Residue replacements in a nanobody designed against the leucine-responsive regulatory protein

The target is the leucine-responsive regulatory protein from Alphaproteobacteria.

Target sequence: MLDEFDIRILRAIQRSGDLTQAQLAEKVHLSASQCARRLERLRRDGYIGRTVTLLDREKLGLAVLAHLLISLREHQREQNEAFRKFVMDAPEVLECHMQSGDIDLLLKVAVRDLDALADFIDRLIGVTGGLAALRSSIVLRSIKTSNELAVD

Starting nanobody, numbered sequentially rather than by an antibody scheme: EVQLQASGGGLVQAGGSLRLSCAASGSGFSVNSWAWYRQSPGKERELVAKSKGGTTDYADSVKGRFTISNDAAKNTVDLQMNSLKPEDTAVYYCNALVFPYGPFILEYLLVWGQGTQVTVSS

Co-folded model of the target and the binder:
Amino acid sequence: MLDEFDIRILRAIQRSGDLTQAQLAEKVHLSASQCARRLERLRRDGYIGRTVTLLDREKLGLAVLAHLLISLREHQREQNEAFRKFVMDAPEVLECHMQSGDIDLLLKVAVRDLDALADFIDRLIGVTGGLAALRSSIVLRSIKTSNELAVD
Amino acid sequence: EVQLQASGGGLVQAGGSLRLSCAASGSGFSVNSWAWYRQSPGKERELVAKSKGGTTDYADSVKGRFTISNDAAKNTVDLQMNSLKPEDTAVYYCNALVFPYGPFILEYLLVWGQGTQVTVSS
């Protein structure tokens, strides 16, 4: 069960993944040894996953962010290994979700421009032998993006 | 709304030729790419030919026999099929990746035509 200090640790590390253990201990009002022990337990118990660095997409020249809404053909809903491999290997794909409702899959992709988006879509359609439907929806403005989870 | 209409299928003897045509209709769109697919009974739908800009690509089984071409002014794509074999018998489908124009639309959309039967008798 998470106590108040565990919650402070989780909140702090989500906001600043580059804190040293000493900096973290000071921020959450624990001794260094207590903070280290709690971190070890939180990782062992699976509350803390892997750590990554977030990059600035636009400064890297990936100006187009788009969602692809995909419907699969009937056979593909049960056999989609080519699709899965393509998506797992494609650096353009940031997310791929199978979802409920009329649309089978939602992809999030980042590319340099609209031509690159069209090229990616053409490759996806070709590798899968065609899709039942596909529509892209291009992000005009990101109002909020967050990886921070509410911890209570 | 963009729709595709395929035509030109039929029955032909082995060694013969057929020309399929697919026309895109609707208002306010451009075509980014065209493709022809085919599906034989009991088999998966497979790519036959695709065209984007000046670049074309073909399945190995049809190279040298089939030619894809498009007319941007008419928004049509054709598939010229020469030296037809019984193995080419299938339902042929065209598709297009289109880009609708509009103040509230900025998206690529995949559109399929209805299938057209091609039967090659020996």

All structures and binding effects described here are computed predictions, not experimental measurements.

L97I+Y108V: a worse predicted binder than the starting design, which remains the current lead. In the binder's CDR3, L97 rests against target A118 and I121. Binder Y108 covers target L114, L117, A118 and I121 and forms hydrogen bonds with S136 and the L114 backbone. The candidate cannot be placed reliably on the target, so lost hydrophobic coverage is only a possible explanation.

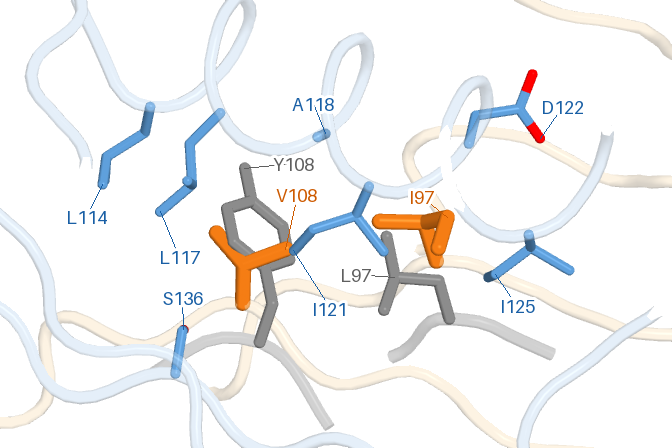
L97I+Y108V near target L114, A118 and I121, with old side chains in gray, new ones in orange and target residues in blue. Here and below, any dashes link polar atoms that lie close in one sampled model; the description keeps to bonds found in a majority of the models.

If N95W+L110I is introduced, binding is predicted to weaken greatly. Binder N95 in CDR3 has no persistent target contact, whereas L110 lies against target I125, L131 and L134 and pairs with the L134 backbone. No dependable binding geometry emerges, and either replacement could be responsible.

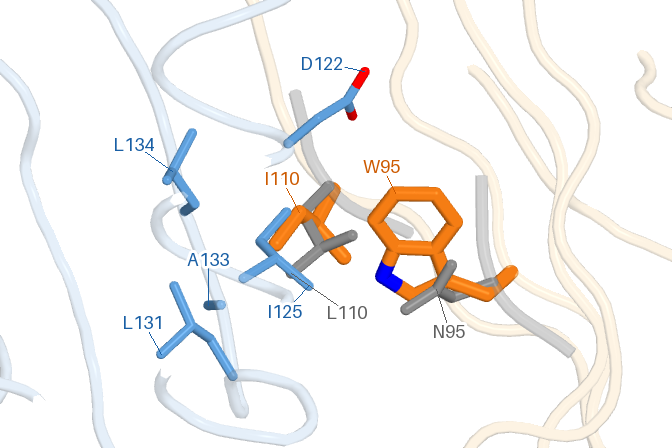
N95W+L110I near target I125, L131 and L134.

The E107F candidate looks like a step backward in the predictions. Binder E107 in CDR3 forms a salt bridge with target R135, while phenylalanine only grazes S136. Binder E44 also loses contact with target H75. This site probably suits a polar side chain better than an aromatic ring.

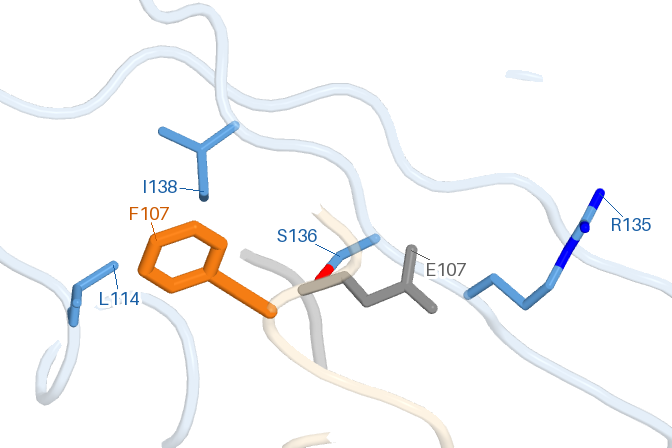
E107F near target R135, S136 and I138.

Given K50H+G54E, the candidate is expected to surpass the current lead, and both CDR2 replacements are carried forward. Binder K50 has no stable target partner, but H50 forms a hydrogen bond with target D122, which loses its salt bridge to binder K52. Position 54 makes no lasting contact before or after. The new bond may explain the gain, although K50H is not tested alone.

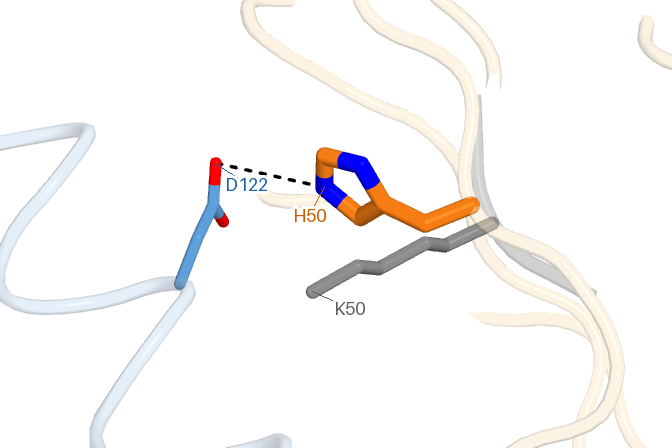
K50H near target D122.

Following P100V+E107D, the binder is predicted to hold the target more tightly, and this candidate becomes the current lead. The shorter binder D107 keeps the salt bridge with target R135 and now lies against S136, while CDR3 position 100 stays without a steady contact. Binder N32 gains a hydrogen bond to target D122 as H50 loses its own, and binder L106 loosens from target I138. These mixed changes do not identify which replacement helps.

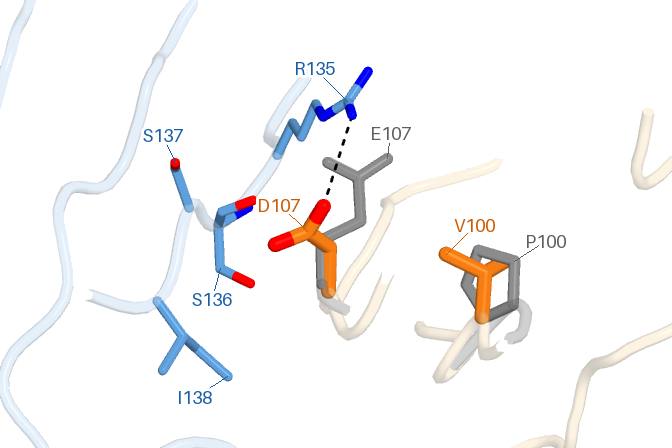
P100V+E107D near target R135, S136 and I138.

Relative to the current lead, Y108N weakens the modelled association. Asparagine preserves the main-chain bonds to target S136 and adds a side-chain bond there, but loses contact with L117 and A118 and the bond to the L114 backbone. Binder F99 also parts from target L114. An extra polar bond apparently cannot make up for uncovering this hydrophobic patch.

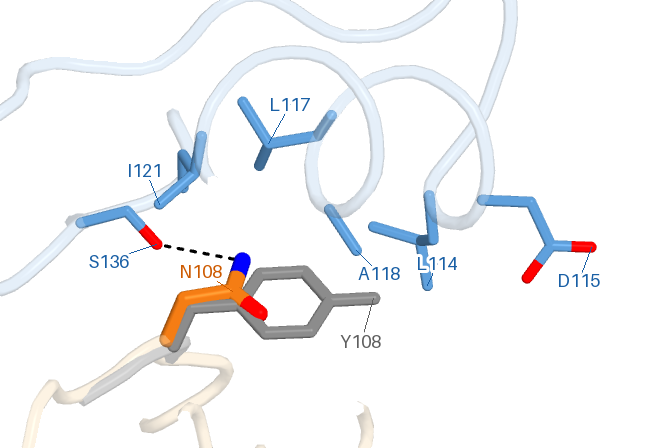
Y108N near target L114, L117, A118, I121 and S136.

N32Y: a better predicted binder, and the new current lead. This CDR1 position trades its hydrogen bond to target D122 for contact with A118, D119 and D122. Binder H50 regains its bond to target D122, and binder L97 now touches that residue too. The broad ring probably fits the helix surface better than the small amide does.

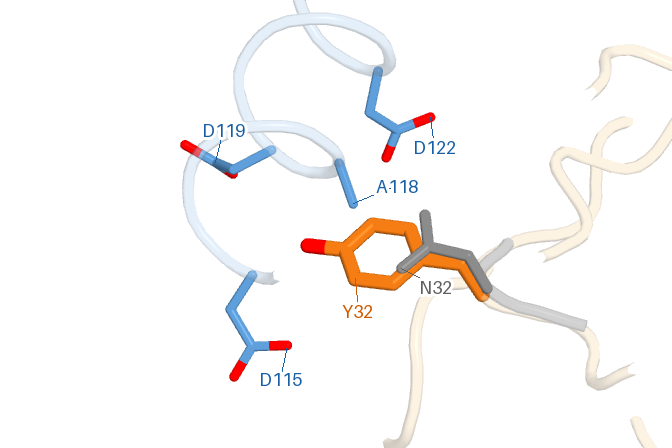
N32Y near target A118, D119 and D122.

If S33G+D107N is introduced, binding is expected to weaken. Glycine removes the hydrogen bond from binder S33 in CDR1 to target D122. In the current lead, binder D107 now touches target S136 and bonds to the I138 backbone, whereas asparagine only skims R135, S136 and S137. Either lost hydrogen bond could account for the decline.

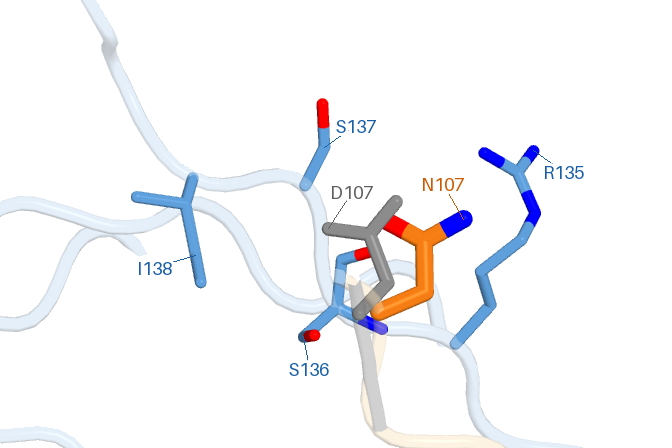
D107N near target R135, S136, S137 and I138.

The L97R+L106I candidate looks like a large step backward in predicted binding. Binder L97 sits against target A118, I121 and D122, while L106, also in CDR3, merely brushes target I138. The new complex is too uncertain for its contacts to be read. A long, charged arginine may fit poorly in this partly nonpolar site despite the nearby aspartate, but its effect is not isolated.

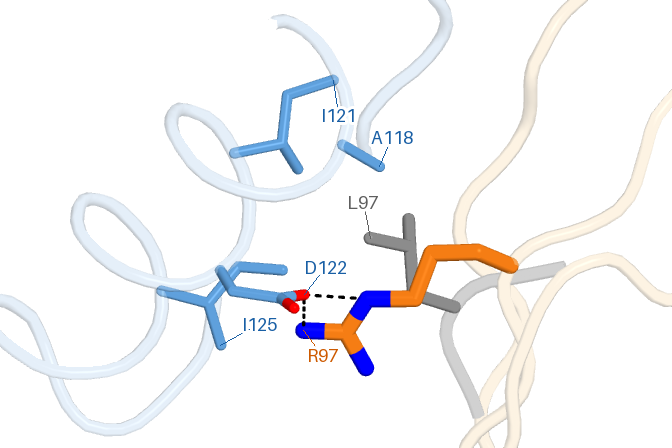
L97R near target A118, I121, D122 and I125.

Given L97F+L110I, the candidate is expected to fall far short of the current lead. Both positions keep their partners, with binder F97 adding target I125 and binder I110 adding target A133. Elsewhere, binder E44 and F99 lose target H75 and L114, respectively, and binder D107 shifts from target S136 to R135. The local contacts do not explain so large a loss, though the altered shapes may unsettle the wider interface.

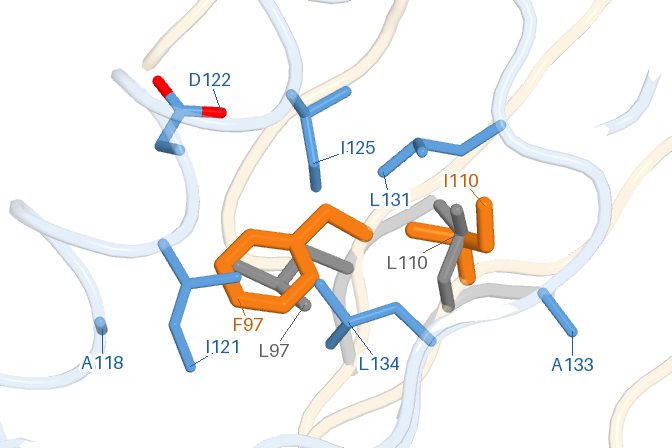
L97F+L110I near target I121, I125, A133 and L134.

Following D107Q+Y108L, the candidate is predicted to bind about as tightly as the current lead, which is retained. Binder Q107 lies against target R135 and bonds to the backbone of S136 instead of I138. Binder L108 loses target L114 but still covers L117, A118 and I121. Binder L106 gains target L114 and I138, and binder F99 gains target A118. Leucine may supply much of the tyrosine's hydrophobic contact, although Q107 could be offsetting a loss.

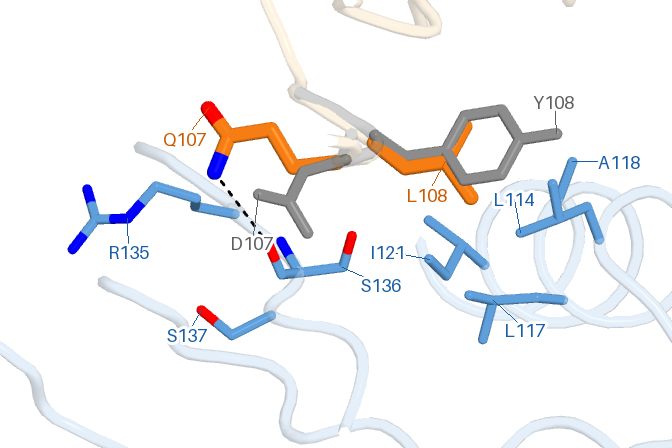
D107Q+Y108L near target L117, I121, R135 and S136.

Relative to the current lead, S33H greatly weakens the computed association. Histidine still bonds to target D122, and binder Y32 gains a bond to target D119. However, binder L97 loses target A118 and D122, and binder Y37 loses target G129. The ring may be too bulky here, pushing other binder residues away from the target.

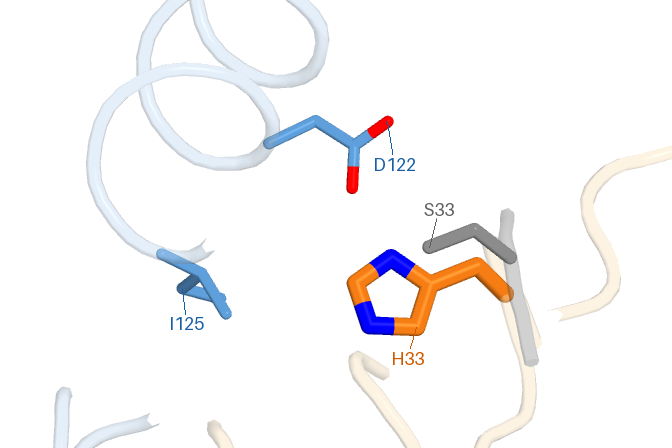
S33H near target D122 and I125.

The F99M candidate looks neutral in the predictions and is not carried forward. Methionine at this CDR3 position touches target L114 as phenylalanine does, and binder L106 gains contact with target L114 and I138. Either nonpolar side chain seems adequate.

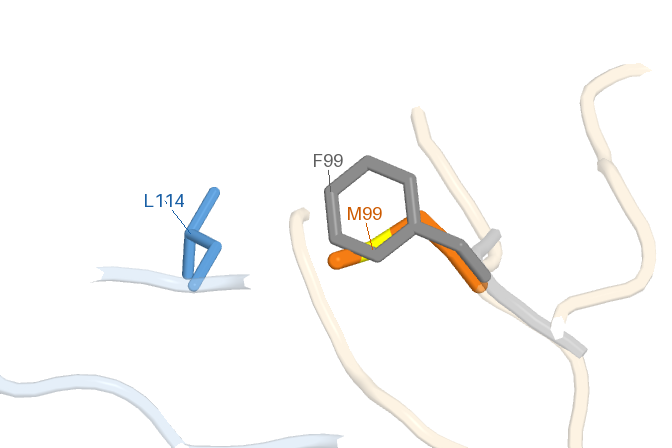
F99M near target L114.

Given Y108G, the candidate is expected to fall far below the current lead. The main-chain bonds to target S136 survive, but this position loses every contact with L114, L117, A118 and I121. Binder L97 and F99 change partners along the helix, and binder D107 leaves target S136. Backbone pairing evidently cannot substitute for a side chain that fills this patch.

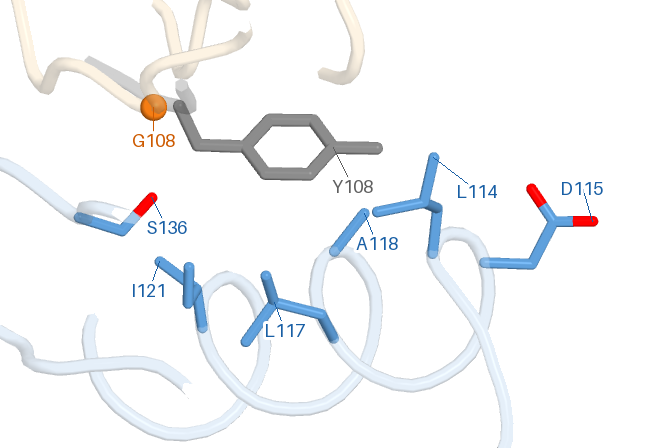
Y108G near target L114, L117, A118, I121 and S136.

Following Y32I, the binder is predicted to hold the target less tightly. Isoleucine scarcely reaches target A118 and D122 and misses D119. Target D122 regains a salt bridge with binder K52 but loses its contacts with binder H50 and L97. This suggests that the tyrosine's reach and flat shape matter more than hydrophobicity alone.

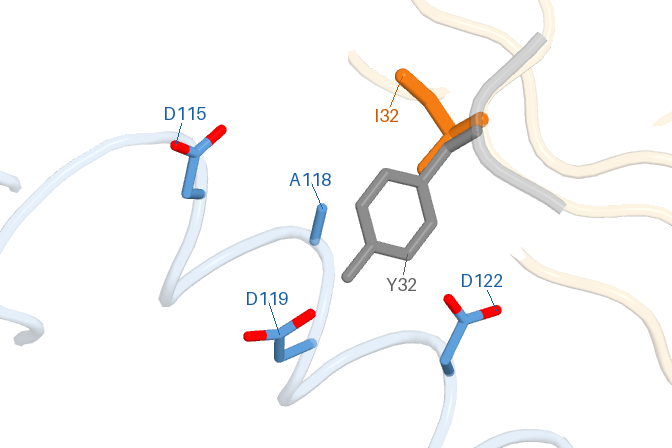
Y32I near target A118, D119 and D122.

Relative to the current lead, K52N+Y108S sharply weakens the predicted association. Binder N52 gives up the lysine's salt bridge to target D119 and only grazes D122. Binder S108 adds a hydrogen bond to target S136 but abandons the helix. Binder F99 moves from target L114 to A118, and binder E44 and L97 lose target H75 and D122, respectively. The result agrees with the other small residues at position 108, so the cost of K52N itself is unknown.

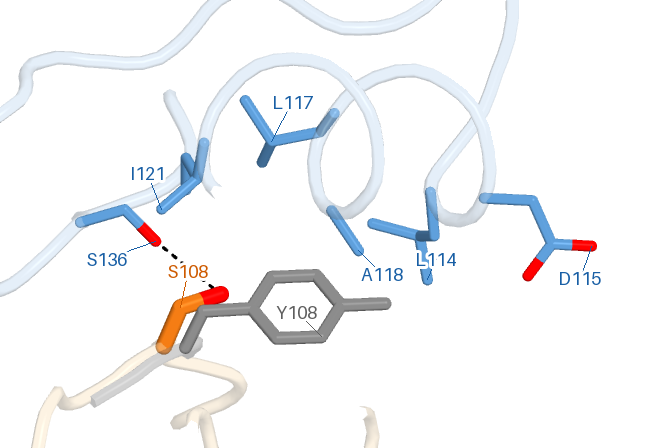
Y108S near target L114, L117, A118, I121 and S136.

The best design overall carries N32Y+K50H+G54E+P100V+E107D. It is predicted to bind far better than the starting nanobody, and its interface is modelled with confidence.

Final sequence: EVQLQASGGGLVQAGGSLRLSCAASGSGFSVYSWAWYRQSPGKERELVAHSKGETTDYADSVKGRFTISNDAAKNTVDLQMNSLKPEDTAVYYCNALVFVYGPFILDYLLVWGQGTQVTVSS

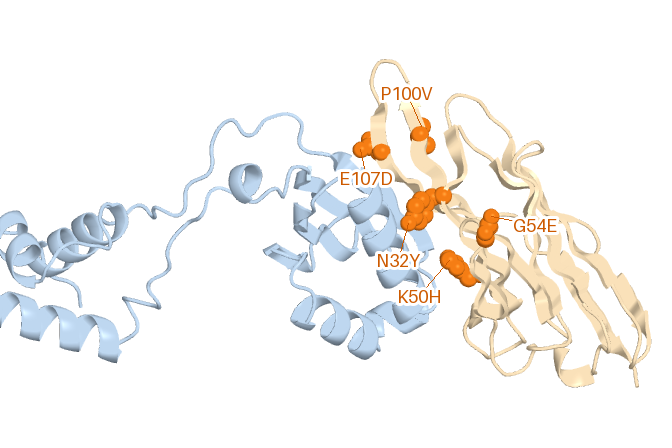
The whole final complex, with the target in pale blue, the binder in pale orange and side chains that differ from the start as orange spheres.

The predictions favor a binder that covers the target's hydrophobic surface from L114 to I125 while pairing with its strand at L134 and S136. Binder Y108 and L110 do both, supported on the helix by L97 and by phenylalanine or methionine at position 99. Position 108 needs a substantial hydrophobic side chain, with leucine matching tyrosine only as tested alongside D107Q. Binder framework residues Y37, E44 and W112 contact target loops, but their importance is untested.

Around target D119 and D122, the favored binder has tyrosine at position 32 and a small hydrogen-bonding serine at 33, accompanied by H50 and K52. At binder position 107, the predictions favor a polar side chain that engages the strand, as aspartate does. They disfavor small residues at 108, histidine at 33, isoleucine at 32 and phenylalanine at 107. They also support keeping binder L97 and L110, since every candidate altering either fares worse, although neither is replaced alone.